Side-chain substitutions in a minibinder against a DUF7661 family protein

A tryptophan on a helix, with acidic residues nearby and a tyrosine-bearing loop alongside, was the landmark of this site. The target was a DUF7661 family protein from Enterobacterales, or possibly one domain of it. Every structure described here, and every gain, loss or lack of effect, was a computational estimate rather than a measurement.

Target sequence: MMVFNVFGRTIGVKAAESGWKLYRVDLTENKHSPLRGYVIPPDVELNDLTQWLDDIFHEMATAENSEVKHLK

Starting binder, 93 residues: PSDEEILEMVKNKVIEVFNELGLEKEGEEFVKRLEKIFEVGKQSGKLSLVVSYLKKLAEILERYRKMGSKERLYLLYKNKATADQEFIKELRQ

Co-folded model of the target and the binder:
């Protein structure tokens, strides 16, 4: 599972048959749960996932958390 | 420009882009949601967050306009509908 810092929130992304699946990730407790209601099509390339997450969640941006970063 | 002027500019951008790509109904629904977000932000004393969101949305919309993909704009609209409901809840907290 790929892990991103999305404006201060930890989001996991896994490839699936119908597209990319999103997860809410807690790195402190080493837990994840499905984040429902989001669709990223399967033809979105790995290198474009950061931009898609930025576009979807941009309202969460603050001065202190202003970007989307690929963590691992 | 005032916060209200920024809202009006972004609403016009939504209509322009969505009409151009054949998503007129979705654009109208998105405008209504932007008005709700602005109202909630105003009532909650959090208009600075709403204005930041609106300015970024205008940039995103121009990128999607240039991309020219109806399908990609529709998916953005659907994903934003989900994310914006979460944003409304956070504004009210």
């Amino acid at each position: 599972m790929m892990v991103f810092n999305v404006f201060g929130r930890t989001i996991g992304v896994k490839a699936a048959e119908s597209g990319w699946k999103l997860y809410r990730v807690d790195l402190t407790e080493n837990k994840h749960s499905p984040l429902r209601g989001y669709v990223i099509p399967p033809d979105v390339e790995l290198n474009d996932l950061t931009q898609w997450l930025d576009d979807i969640f941009h309202e969460m941006a603050t001065a202190e958390n202003s970007e989307v970063k690929h963590l691992k | 420009p005032s916060d209200e002027e920024i809202l009006e500019m972004v609403k016009n951008k939504v209509i322009e882009v969505f009409n151009e790509l054949g998503l007129e109904k979705e654009g109208e629904e998105f405008v209504k949601r932007l008005e709700k977000i602005f109202e909630v932000g105003k009532q909650s004393g959090k208009l600075s967050l709403v204005v930041s969101y609106l300015k970024k949305l205008a940039e995103i919309l121009e990128r999607y306009r240039k991309m020219g993909s109806k399908e990609r704009l529709y998916l953005l609209y659907k994903n934003k509908a989900t994310a914006d409901q979460e944003f409304i809840k956070e504004l009210r907290q």

The binder met the target with its third and fourth helices. Helix 3 lay against target Gln51, Asp55, His58 and Glu59, while helix 4 covered target Trp52, Ile56, Glu59 and the loop from Gly37 to Pro41. Each candidate carried substitutions in the incumbent, the best binder up to that point, and was compared with it.

1. The substitution p.Thr82Lys replaced a helix 4 threonine that touched target Gly37 and Tyr38 and hydrogen-bonded to the glycine's backbone. The candidate came out level in the prediction and was not kept. Lysine retained only the contact with Tyr38, suggesting that the hydrogen bond was dispensable.

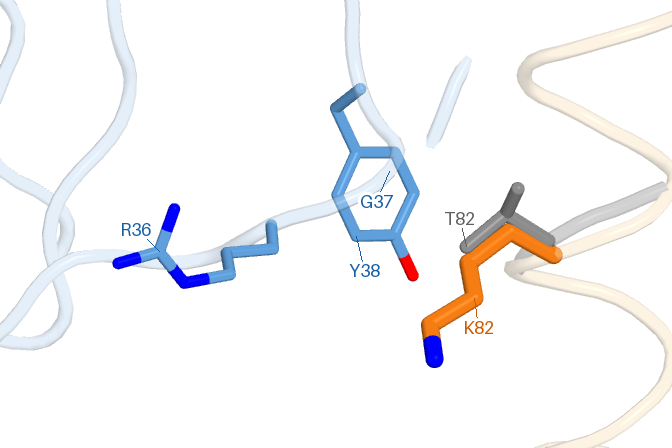
The substitution p.Thr82Lys is shown with the old side chain in gray, the new one in orange, and target Arg36, Gly37 and Tyr38 in blue. Only one of the repeated predictions is pictured each time, with dashes for its possible hydrogen bonds; only those that persist from model to model count as bonds in the text.

2. Near the end of helix 4, p.Glu90Asn altered the salt-bridge partner of target Arg9. Predicted binding was about the same, and the incumbent stayed. Asparagine scarcely reached the arginine, so this ion pair probably contributed little.

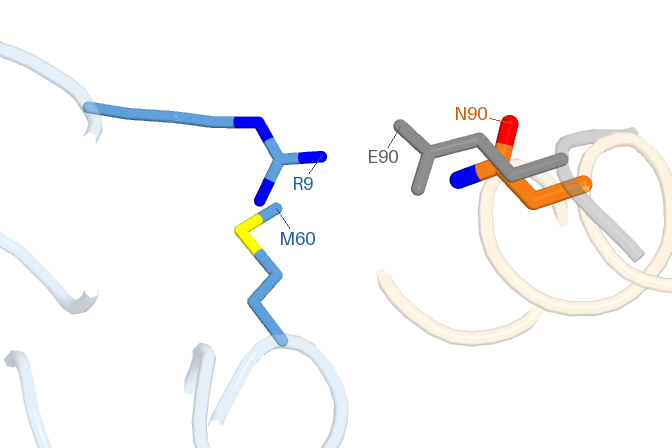
Target Arg9 and Met60 are drawn beside p.Glu90Asn.

3. With p.Phe87Tyr, a hydroxyl was added to the helix 4 ring resting on target Glu59. This candidate was predicted to bind better and became the incumbent. The ring stayed on Glu59, and binder Tyr64 gained packing against target Asp55. A more polar ring may have suited its charged neighbour.

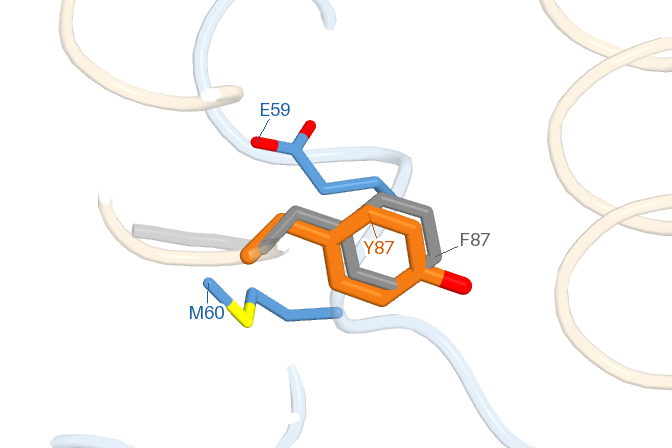
The view of p.Phe87Tyr includes target Glu59 and Met60.

4. In helix 4, p.Lys80Tyr replaced a lysine that lay against target Ile56 and His58, hydrogen-bonded to the Ile56 backbone and paired with Glu59. The candidate came out far behind in the prediction and was dropped. Tyrosine touched target Asp55 and Ile56 and bonded to the Asp55 backbone, but the salt bridge was gone. The bulky, neutral ring probably fitted this acidic spot poorly.

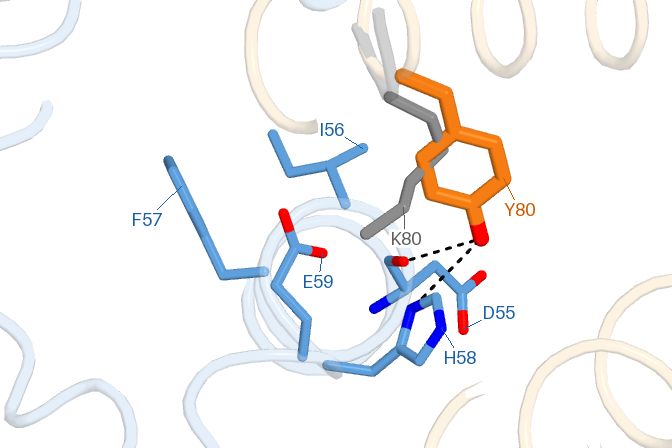
Target Asp55 through Glu59 accompany p.Lys80Tyr.

5. The substitution p.Thr82Pro changed the binder threonine that sat on target Gly37 and Tyr38. It was predicted to bind worse, so threonine remained. Proline preserved the packing but lost the hydrogen bond to Gly37, while binder Ala83 gained contacts with target Tyr38 and Phe57. Lysine had lost the same bond harmlessly, so the contacts did not readily explain the setback.

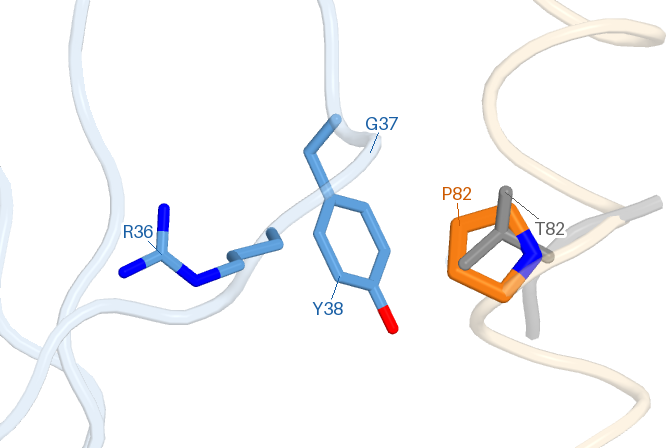
Here p.Thr82Pro appears with target Arg36, Gly37 and Tyr38.

6. Two helix 4 substitutions came together, p.Arg72Gln and p.Asp84Val. The arginine had paired with target Asp43 and leaned on Trp52, and the aspartate had sat near the like charge of target Glu59. The pair fell far behind in the prediction and was discarded. Glutamine hydrogen-bonded to Asp43, valine only grazed Glu59, and binder positions 72 and 75 both lost contact with the tryptophan. Weaker packing may have mattered, but neither substitution could be blamed alone.

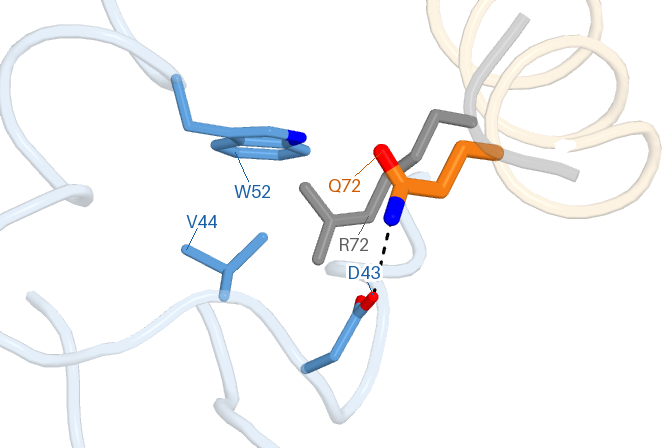
The close-up shows p.Arg72Gln with target Asp43, Val44 and Trp52.

7. Also in helix 4, p.Leu76Arg and p.Tyr87Trp replaced residues resting on target Asp55 and Glu59, respectively. This candidate was predicted to bind far worse, and neither change was kept. Arginine paired with Asp55 and touched target Trp52, and the new tryptophan stayed on Glu59, but binder Lys80 lost its packing against target Ile56. One or both larger side chains may have crowded the interface despite the added salt bridge.

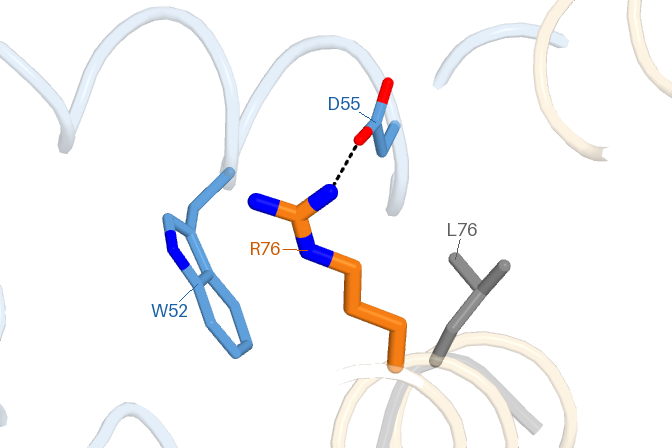
Target Trp52 and Asp55 are shown with p.Leu76Arg.

8. The substitution p.Lys89Glu reversed a helix 4 charge that had no lasting contact with the target. The prediction was essentially unchanged, and the incumbent stood. Glutamate likewise stayed clear of the target, which probably explained the indifference.

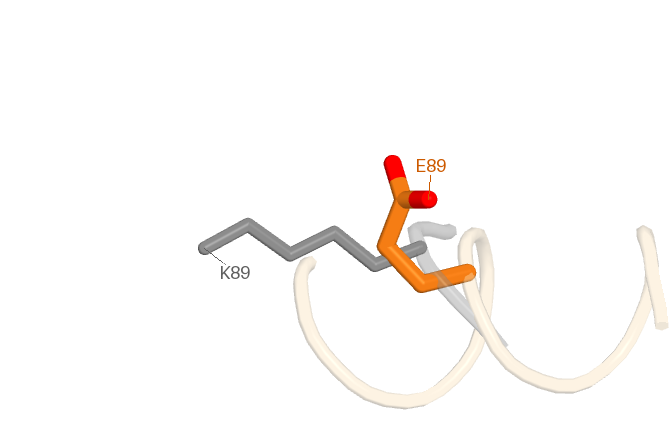
The site of p.Lys89Glu is shown, with no target residue close enough to draw.

9. In helix 1, p.Leu21Phe enlarged a residue outside the interface. The candidate came out ahead in the prediction and took over as incumbent. Phenylalanine did not engage the target either, but binder Arg72 shifted from target Trp52 to Pro41, binder Lys80 gained a hydrogen bond to the target's Asp55 backbone, and helix 3 lost some packing on target His58. The benefit was presumably indirect, perhaps through the binder's own packing.

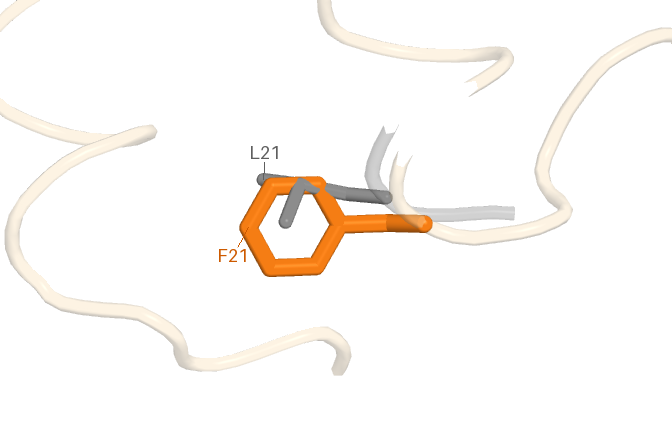
No target residue is near enough to appear with p.Leu21Phe.

10. With p.Lys80Met, the binder gave up the amine that bonded to the backbone of target Asp55 and Ile56 and paired with Glu59. It was predicted to bind far worse, and lysine stayed. Methionine only brushed Asp55 and Ile56, apparently supplying no useful packing in return for the lost polar contacts.

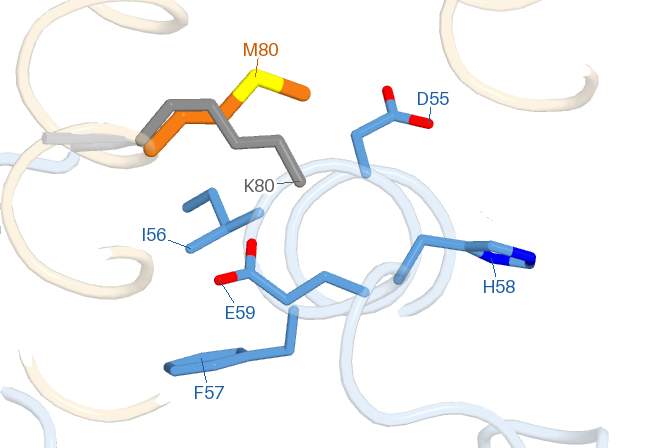
The substitution p.Lys80Met is drawn against target Asp55 through Glu59.

11. The substitution p.Arg72Leu replaced the binder arginine that now touched target Pro41 and paired with Asp43. Candidate and incumbent were about even in the prediction, so arginine was retained. Leucine settled on target Trp52, and this hydrophobic contact may have offset the missing salt bridge.

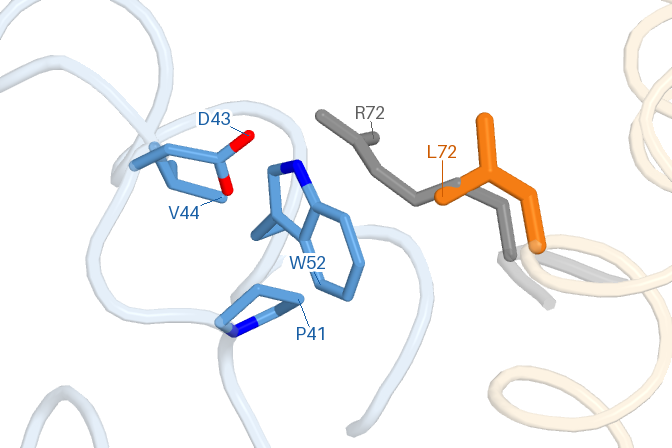
Target Pro41, Asp43, Val44 and Trp52 appear with p.Arg72Leu.

12. In helix 4, p.Glu86Tyr replaced a glutamate that just grazed target Met60. The candidate came out behind in the prediction and was set aside. Tyrosine hardly reached target Tyr38, binder Tyr87 lost its contact with Met60, and binder Lys80 lost its bond to the target's Asp55 backbone. The ring seemed to unsettle its neighbours while adding little.

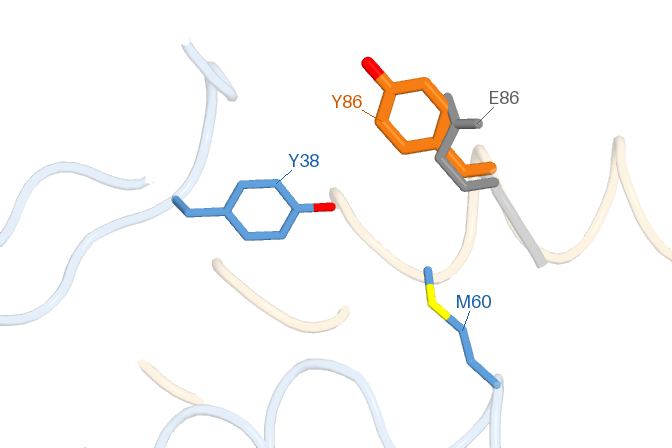
This view shows p.Glu86Tyr with target Tyr38 and Met60.

13. The substitution p.Lys80Val put a short, branched side chain in place of the lysine engaging target Asp55, Ile56 and Glu59. Predicted binding hardly moved, and the incumbent remained. Valine lost the polar contacts but packed against Ile56, and binder Tyr53 regained target His58. The charge was evidently not indispensable, perhaps because compact valine fitted where methionine and tyrosine did not.

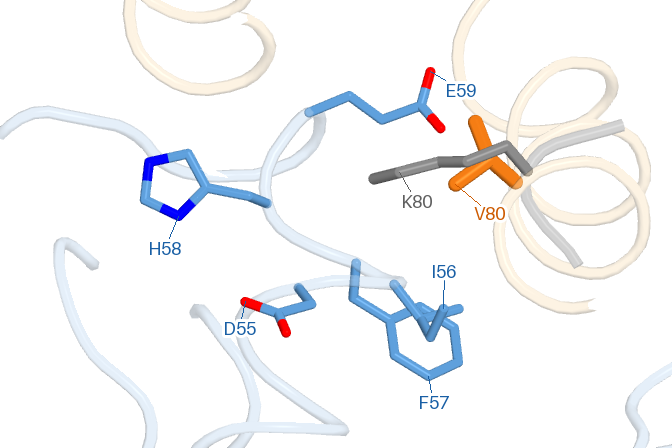
Target Asp55 through Glu59 are drawn around p.Lys80Val.

14. Next, p.Lys80Tyr was made in the binder carrying Phe21, again replacing the lysine that held target Asp55, Ile56 and Glu59. It was predicted to bind far worse and was rejected. This time the ring touched only Glu59, supporting the inference that it could reproduce neither lysine's polar contacts nor valine's compact fit.

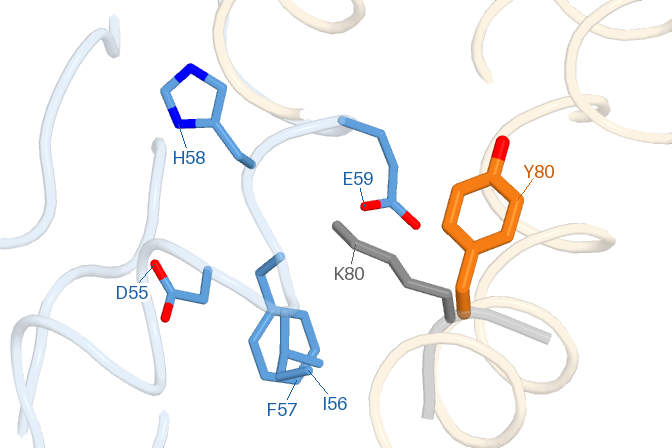
The close-up places p.Lys80Tyr beside target Asp55 through Glu59.

15. This candidate combined p.Val10Ala, at a helix 1 position off the interface, with p.Thr82Pro, where threonine met target Gly37 and Tyr38. It came out ahead in the prediction, and both substitutions were carried forward. Alanine made no lasting target contact. Proline packed against both loop residues and formed a backbone hydrogen bond to Tyr38, while binder Tyr53 and Ile60 regained target His58. Proline alone had lost ground earlier, so its effect may have depended on binder Ala10, Phe21 or both, though alanine could also have supplied the gain itself.

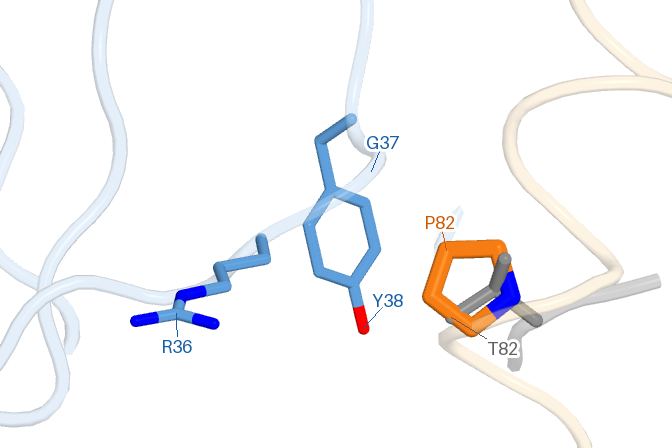
Target Arg36, Gly37 and Tyr38 are pictured with p.Thr82Pro.

16. In helix 2, p.Glu28Lys reversed the charge of a residue that did not engage the target. The prediction put it level with the incumbent, and it was not adopted. No interface contacts changed, consistent with a position that had little bearing on the site.

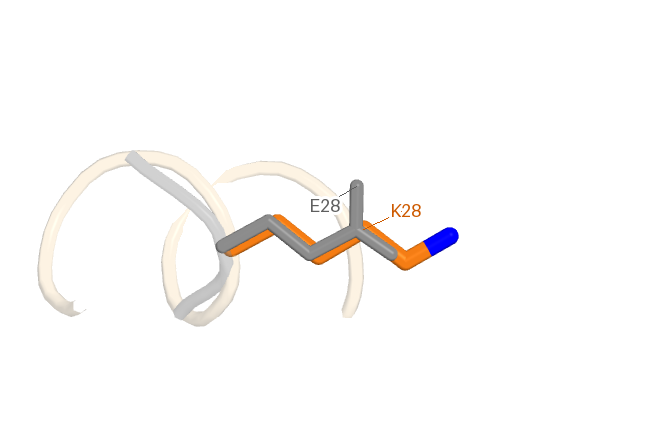
The substitution p.Glu28Lys is shown with no target residue in drawing range.

17. The substitutions p.Tyr53Phe and p.Lys80Glu were made together. The helix 3 tyrosine had rested on target His58 and Glu59, and the lysine had bonded to the backbone of target Asp55 and Ile56 and paired with Glu59. The candidate was predicted to bind far worse and was dropped. Phenylalanine kept only the Glu59 contact, while glutamate lost the backbone bonds and brought a negative charge close to Glu59. Repulsion was a likely cause, although the two changes were not separated.

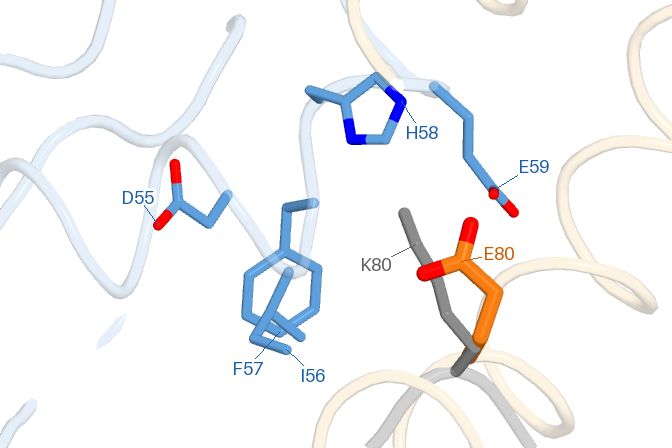
Target Asp55 through Glu59 are displayed with p.Lys80Glu.

The best design overall was candidate 15, carrying p.Val10Ala, p.Leu21Phe, p.Thr82Pro and p.Phe87Tyr. It was predicted to bind far better than the starting binder, and its interface was modelled with confidence.

Final binder: PSDEEILEMAKNKVIEVFNEFGLEKEGEEFVKRLEKIFEVGKQSGKLSLVVSYLKKLAEILERYRKMGSKERLYLLYKNKAPADQEYIKELRQ

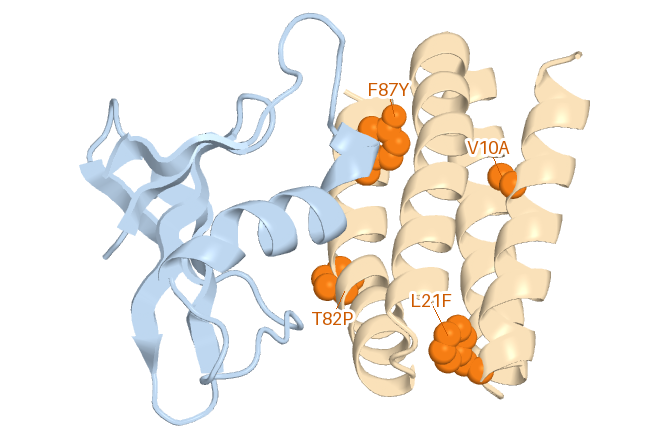
The whole final complex is shown with the target in pale blue, the binder in pale orange and the side chains that differ from the start as orange spheres.

The predictions favored a binder whose helix 4 fitted closely against target Asp55 through Glu59. Binder position 80 suited lysine, which reached both backbone oxygens and target Glu59, and it tolerated compact valine. At binder position 87, tyrosine was preferred to phenylalanine over target Glu59 and Met60. In the final model, binder Arg63, Tyr64 and Leu76 surrounded target Asp55, binder Tyr53, Lys56 and Ile60 covered target His58, and binder Leu75, Asn79 and Ala83 lined the target's loop, though none of these was tested alone. Near target Trp52, binder position 72 accepted arginine or leucine, and the salt bridges to target Asp43 and Arg9 appeared optional.

Away from the interface, the predictions favored binder Phe21, and they favored Pro82 only in company with it and Ala10. They argued against tyrosine or methionine at binder position 80, probably against an acid there, and against tyrosine at 86. The binder pairs Gln72 with Val84 and Arg76 with Trp87 were also disfavored.